The target is a transcriptional regulator of the PadR family.

Target sequence: MYLAKRDNGEDRWEAQLRKGALEMAILATLWQSKAYGLEIIRTLEERSQLVLAEGTIYPILSRLKEDAFLTSEWVEADAGHPRKYYALTKAGRERLQKMAEAWVDFSRNLSRLVAPVLSKKELPQ

Starting nanobody, numbered sequentially along the chain: QVQLQESGGGLVQAGGSLRLSCAASGSISPHAPAGWYRQAPGKQREFVAISDDEDPDYAGSVKGRFTISRDNAKNTVYLQMNSLEPEDTAVYYCNVDDGVNNYWGQGTQVTVSA

The two are predicted to dock like this:
Amino acid sequence: MYLAKRDNGEDRWEAQLRKGALEMAILATLWQSKAYGLEIIRTLEERSQLVLAEGTIYPILSRLKEDAFLTSEWVEADAGHPRKYYALTKAGRERLQKMAEAWVDFSRNLSRLVAPVLSKKELPQ
Amino acid sequence: QVQLQESGGGLVQAGGSLRLSCAASGSISPHAPAGWYRQAPGKQREFVAISDDEDPDYAGSVKGRFTISRDNAKNTVYLQMNSLEPEDTAVYYCNVDDGVNNYWGQGTQVTVSA
Repeated sequence: MYLAKRDNGEDRWEAQLRKGALEMAILATLWQSKAYGLEIIRTLEERSQLVLAEGTIYPILSRLKEDAFLTSEWVEADAGHPRKYYALTKAGRERLQKMAEAWVDFSRNLSRLVAPVLSKKELPQ
Repeated sequence: QVQLQESGGGLVQAGGSLRLSCAASGSISPHAPAGWYRQAPGKQREFVAISDDEDPDYAGSVKGRFTISRDNAKNTVYLQMNSLEPEDTAVYYCNVDDGVNNYWGQGTQVTVSA
């Protein structure tokens, strides 16, 4: 799925970039503690500026659970309204660590490649 | 904006059955939790049943007698209530949590006579 849809080339590239990172980002929000869907959405917005479209997060959570990276449990909240809490499994923690390592290496190598593009140059005349 | 409208309540004898429906005025995510709550006179509102597209959960007092289900094509949530007891008498409310908003219906009365 996608975080946001925009109909131009730069917006599409950014959307694909965010989509590629989204599973790792969701798993990362659960590293310290379990959380329910709204908490995960809030954490993503606050810590990574990832803004999720309505209904986008739950299909991803369902897939991560099907892949055995998450478990879930209905928990009654203080107001008597059950919320489905998600937590990392052992496999999910191992997967997240591998994803984070790969991301760091990938982003470092890409940063080296693009560094000349970001350099300012004065033209001699 | 989603509006919820419950229907299917009424008067039934103990041991009977009713099926409640909750129709949403707009599209809701099939993954979004939707559920039923009830409030008897003089009591606090209590949880009855909840479901998403994976699994349901039930209050202990209704487990095995009530079944929640969804028809996502019709944007409708159902509660099949079997083996009704006088203690099930309450106003039943539908709830949908779409991850951003928390919607409630107006309620439908269920009365179970001895």

All structures and binding effects here come from computation, with nothing measured.

Where D55F is made in the starting nanobody, our first template, predicted affinity drops sharply. The binder's D55, in CDR2, forms a salt bridge with K84 on a target strand. With phenylalanine there, the model cannot place the binder with confidence. A bulky, oily ring may be a poor fit for this polar spot.

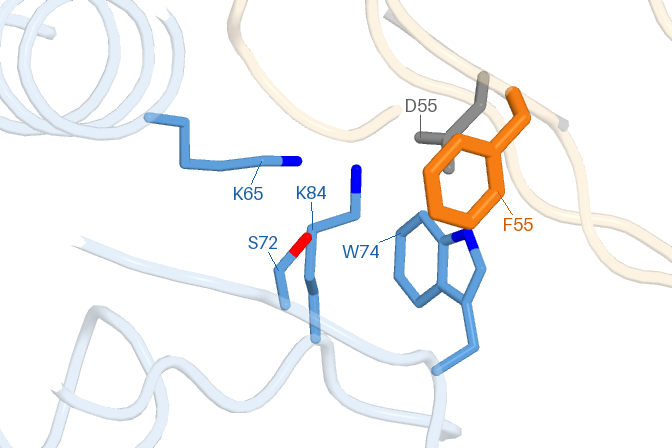
D55F near target K65, S72, W74 and K84, with the old side chain in gray, the new one in orange and target residues in blue. The close-ups each come from a single predicted structure, whose polar contacts are dashed; the text goes by what most predictions agree on, which may be fewer bonds.

The interface of the D52G mutant is likely far worse than the template's. D52, also in CDR2, rests against the target's W74 and K84 and pairs with the lysine's charge. Glycine leaves no reliable docking arrangement, perhaps because it removes the side chain altogether and loosens the loop.

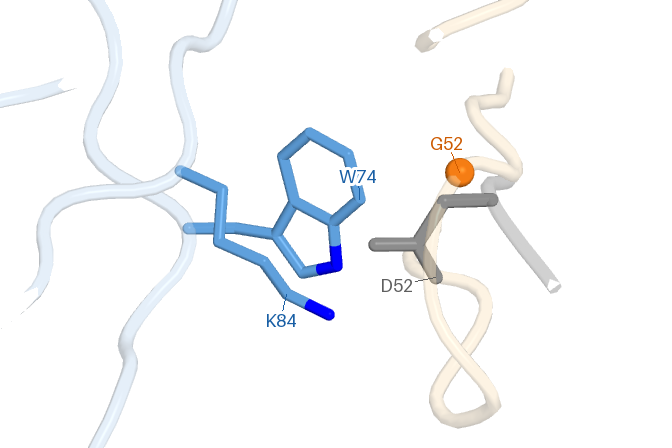
D52G laid onto the earlier design's pose, beside target W74 and K84.

Think of D55K as a large downgrade to predicted binding. It puts a positive charge where aspartate paired with the target's positive K84, and no convincing complex emerges. Repulsion between the lysines is a plausible cause.

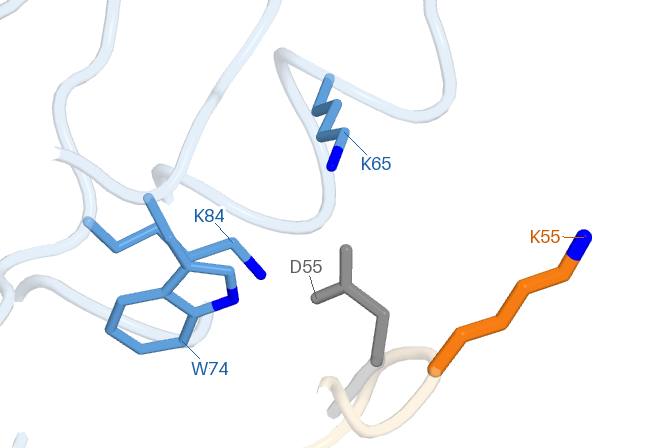
D55K with target K65, W74 and K84.

With D57Y, the binder's predicted affinity climbs. Aspartate at this CDR2 position touches only the target's W74. Tyrosine keeps that contact, extends across the target's strands to E76 and P82, and hydrogen bonds to E76. The site appears to suit a ring that can lie against tryptophan and proline while offering a hydroxyl to the glutamate. This mutant becomes the template.

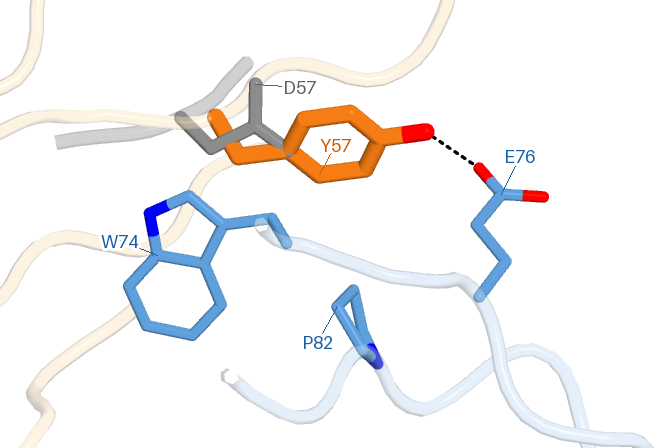
D57Y with target W74, E76 and P82.

Y57N gives an interface that is probably worse than the template's. Asparagine still touches the target's W74 but no longer reaches E76 or P82, and the binder's D55 loses a hydrogen bond to W74. A short polar side chain seems unable to cover this surface, so tyrosine stays.

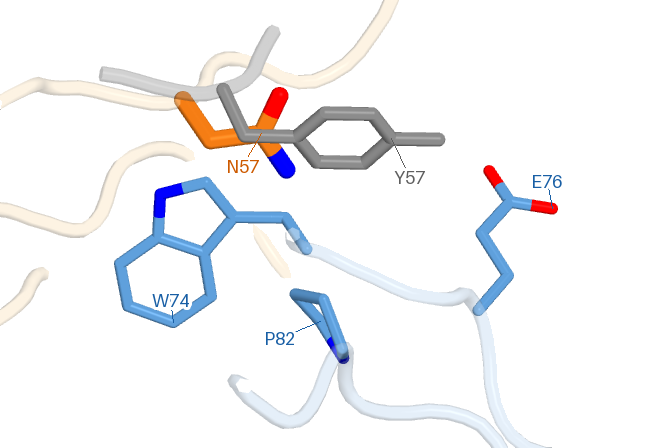
Y57N with target W74, E76 and P82.

Consider D55Q a neutral mutation for predicted binding. Glutamine keeps the backbone hydrogen bond to the target's W74 but gives up aspartate's other hydrogen bond to it and the K84 salt bridge. The binder's P33, I50 and D52 also lose some packing, while its H31 and D97 gain hydrogen bonds to target S62 and Y58, respectively. The salt bridge therefore looks dispensable, at least with Y57 present and a neutral polar replacement. The template keeps D55.

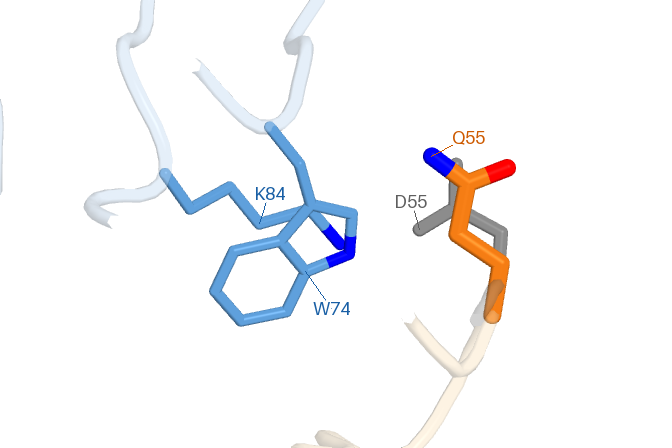
D55Q with target W74 and K84.

When V100K is introduced, modelled affinity is preserved. Valine, in CDR3, leans on E54 in a target loop, and lysine does the same. The opposite charges might seem a natural match, but no salt bridge appears, and the mutation is not kept.

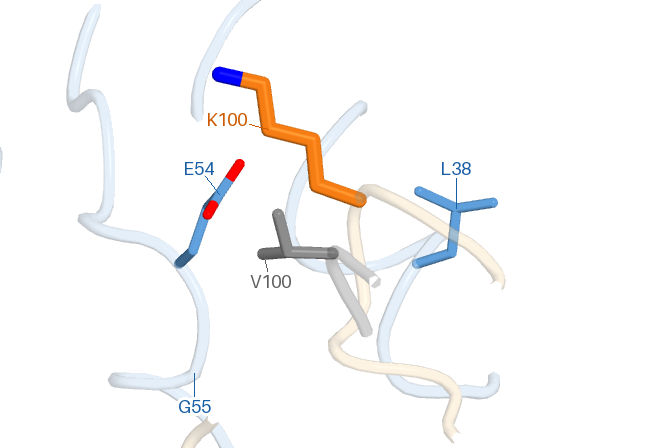
V100K with target L38, E54 and G55.

The N102D interface is likely on a par with the template's. Asparagine at this CDR3 position has no lasting contact, whereas aspartate touches and hydrogen bonds to the target's H81. The binder's W104 also meets H81, but its D52 stops packing against target K84. These changes may offset each other, and N102 stays.

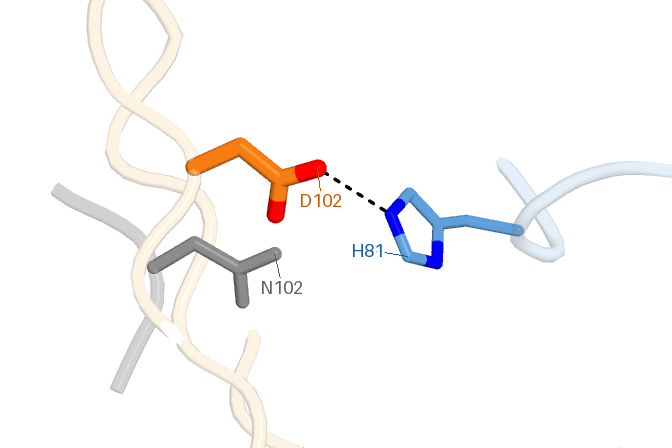
N102D with target H81.

Count D52Y as a downgrade to predicted binding. Tyrosine touches the target's Y58 and Y86 as well as W74 and K84, and hydrogen bonds to Y86, while the binder's D53 gains a hydrogen bond to target S62. But position 52 loses its salt bridge, as does the binder's E54 with target K65. The binder's P33 and I50 also come away from target W74 and P82. The large ring may win its contacts by displacing its neighbors, and it is dropped.

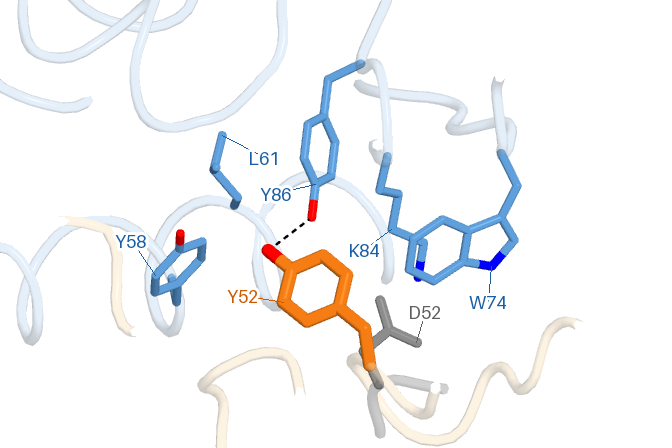
D52Y with target Y58, L61, W74, K84 and Y86.

Where H31F is made, predicted affinity holds steady. Histidine in CDR1 lies against Y58 and P59 on a target helix, and phenylalanine takes over the same contacts. Either flat ring seems adequate, and the template keeps histidine.

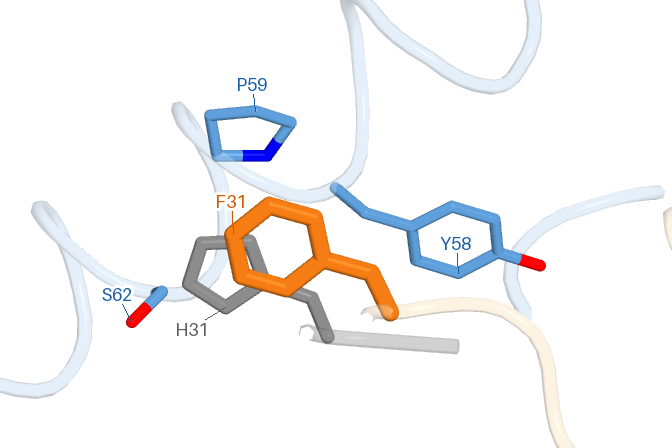
H31F with target Y58, P59 and S62.

For D97H, the interface is expected to be about as good as the template's. Aspartate in CDR3 only grazes the target's H81, and histidine just brushes R83 instead. The binder's W104 gains contact with target H81, with no evident benefit, and the mutation is left behind.

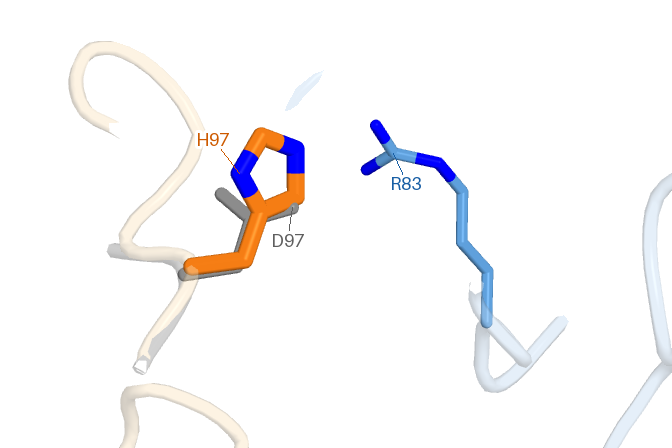
D97H with target R83, the old binder laid onto the new pose.

D97S, too, reads as neutral for predicted binding. The small serine loses the faint touch on the target's H81 and finds no stable partner. Position 97 apparently contributes little in this template, which stays unchanged.

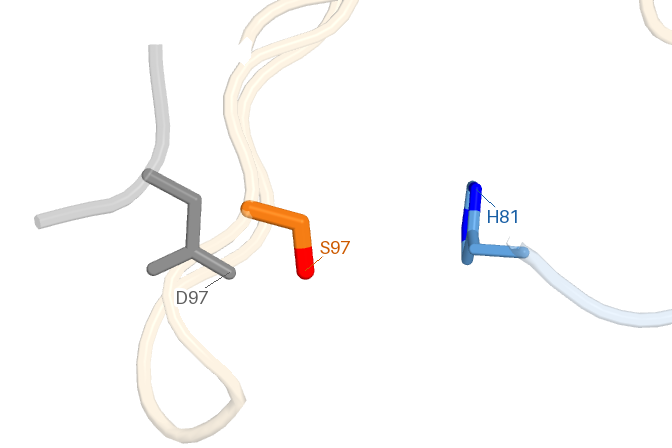
D97S with target H81.

With D52L, computed affinity stays about level. Leucine gives up the salt bridge but still packs against the target's W74 and K84, adds Y58, and hydrogen bonds to K84 through the backbone. The binder's D55 also settles against K84. The binder's P33, I50 and E54 lose the same contacts as with tyrosine, so those losses alone cannot explain why D52Y fares worse. A medium-sized side chain may simply fit better. D52 is retained.

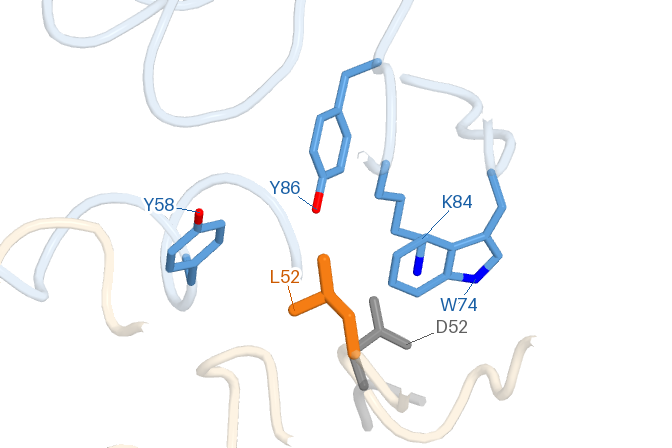
D52L with target Y58, W74, K84 and Y86.

The interface with D53H probably matches the template's. Neither residue at this CDR2 position engages the target consistently. The binder's P33 and D52 lose packing against target W74 and K84, respectively, without an apparent cost. The template is unchanged.

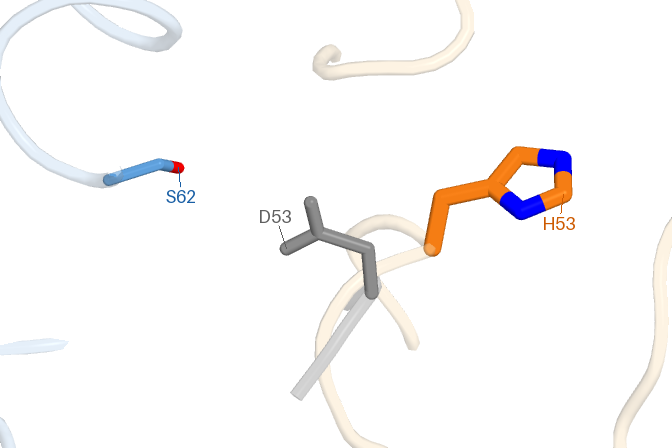
D53H with target S62.

Think of Y57R as a major setback for predicted binding. Arginine could in principle pair with the target's E76, yet the model finds no trustworthy placement for the binder. Losing the ring that covers target W74 and P82 may be part of it, as may adding positive charge to a loop that faces lysines.

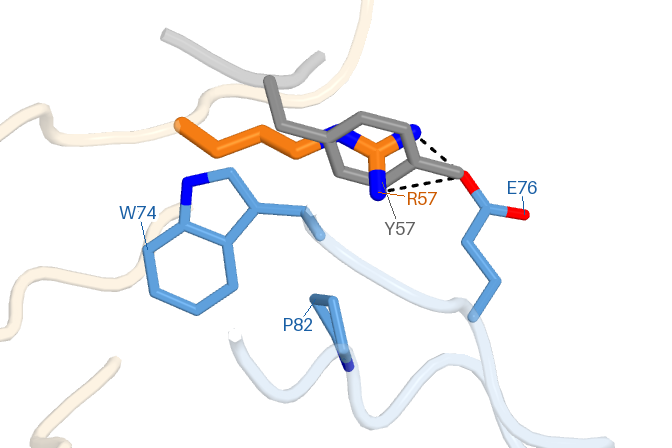
Y57R with target W74, E76 and P82.

Where D53N is made, predicted affinity is essentially unchanged. Like aspartate, asparagine has no persistent partner on the target, so the charge here seems to matter little. D53 stays.

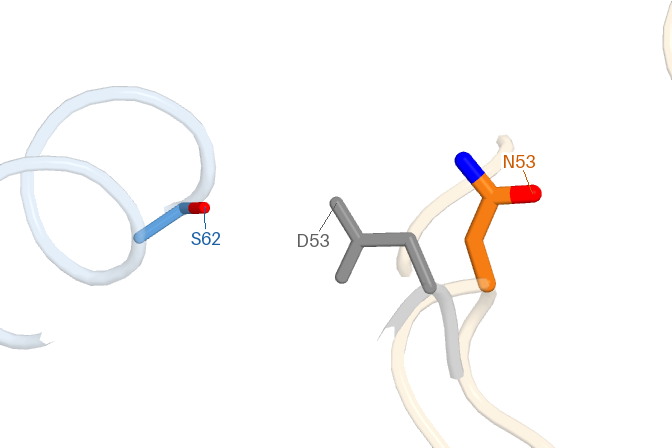
D53N with target S62.

The V100Y interface is likely better than the template's. Valine reaches only the target's E54. Tyrosine also packs against I41 on a helix and L52 on the loop, and hydrogen bonds to E45 and the backbone of L52. The binder's D97 gains a hydrogen bond to target Y58, and its D98 makes a backbone-to-backbone one with target G55. A ring with a polar tip seems to suit this mixed oily and polar patch in a way lysine does not. This mutant is the new template.

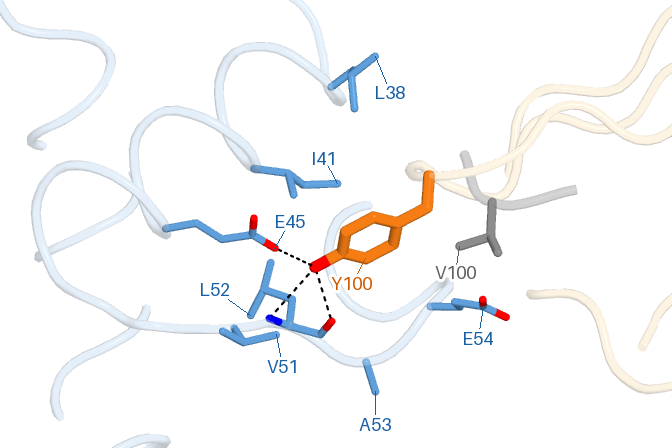
V100Y with target L38, I41, E45, V51, L52, A53 and E54.

Think of D98N as an upgrade to predicted binding. The binder's D98, in CDR3, holds a negative charge close to the target's negative E54. Asparagine is similar in shape but neutral, and it rests against E54 while keeping the backbone bond to target G55. The binder's Y103 now touches and hydrogen bonds to that glutamate, and its Y100 shifts its packing from target E54 to E45. Relief of charge repulsion probably lets the loop settle, and D98N joins the template.

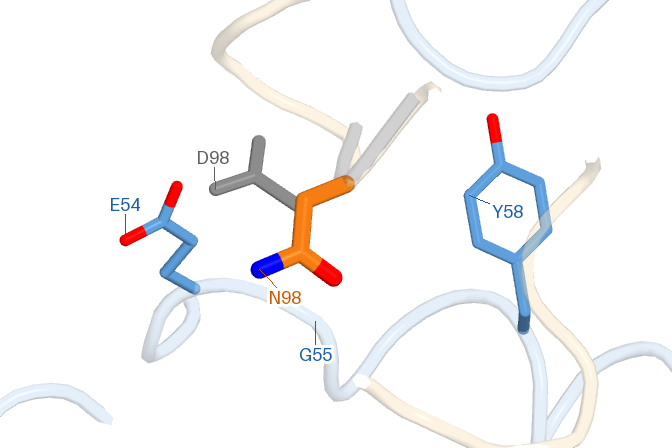
D98N with target E54, G55 and Y58.

With S51T, modelled affinity is maintained. Serine in CDR2 makes only glancing contact with the target's W74, and so does threonine. The extra methyl group appears to add nothing, and S51 stays.

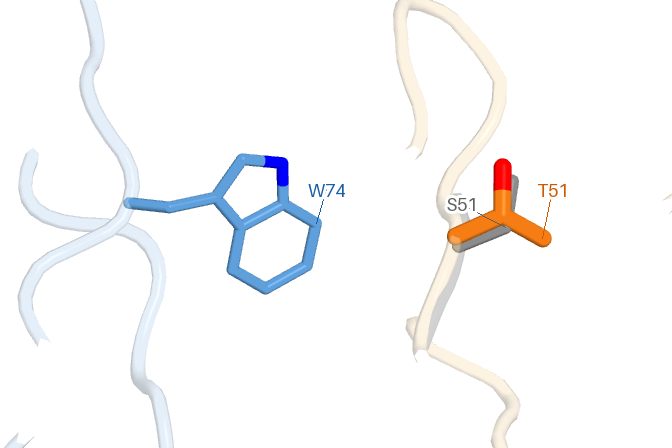
S51T with target W74.

The best design overall is D57Y/V100Y/D98N. It is predicted to bind far better than the starting nanobody, although confidence in its modelled interface is only moderate.

Final sequence: QVQLQESGGGLVQAGGSLRLSCAASGSISPHAPAGWYRQAPGKQREFVAISDDEDPYYAGSVKGRFTISRDNAKNTVYLQMNSLEPEDTAVYYCNVDNGYNNYWGQGTQVTVSA

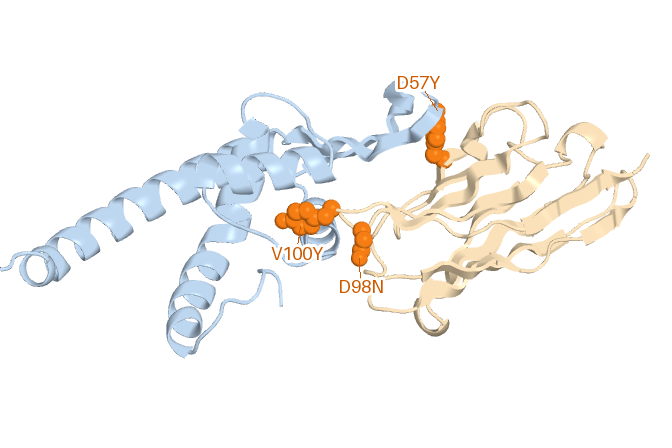
The final complex, with the target in pale blue, the binder in pale orange and the side chains that differ from the start as orange spheres.

On the target's strands, the predictions favor a binder that covers W74 and P82. Tyrosine at binder position 57 does this best among the residues tried, and adds a hydrogen bond to target E76. The binder's P33, F47 and I50 supply further packing on this surface, and its framework Y37 meets target H81. Nearby, the binder's acidic D52, E54 and D55 face the target's K84, with the binder's E54 also reaching K65. Some of that charge is negotiable, since leucine at 52 or glutamine at 55 is tolerated on its own.

Around the target's I41, E45, L52 and E54, the predictions favor tyrosine at binder position 100 and neutral asparagine at 98, supported by hydrogen bonds from the binder's N101 and Y103 to target E54. Against target Y58 and P59, either histidine or phenylalanine serves at binder position 31. Binder positions 51, 53, 97 and 102 are indifferent to the changes tried, though D97 hydrogen bonds to target Y58 in the final model.

The predictions argue against glycine or tyrosine at binder position 52, phenylalanine or lysine at 55, short polar residues or arginine at 57, and a negative charge at 98 beside the target's E54.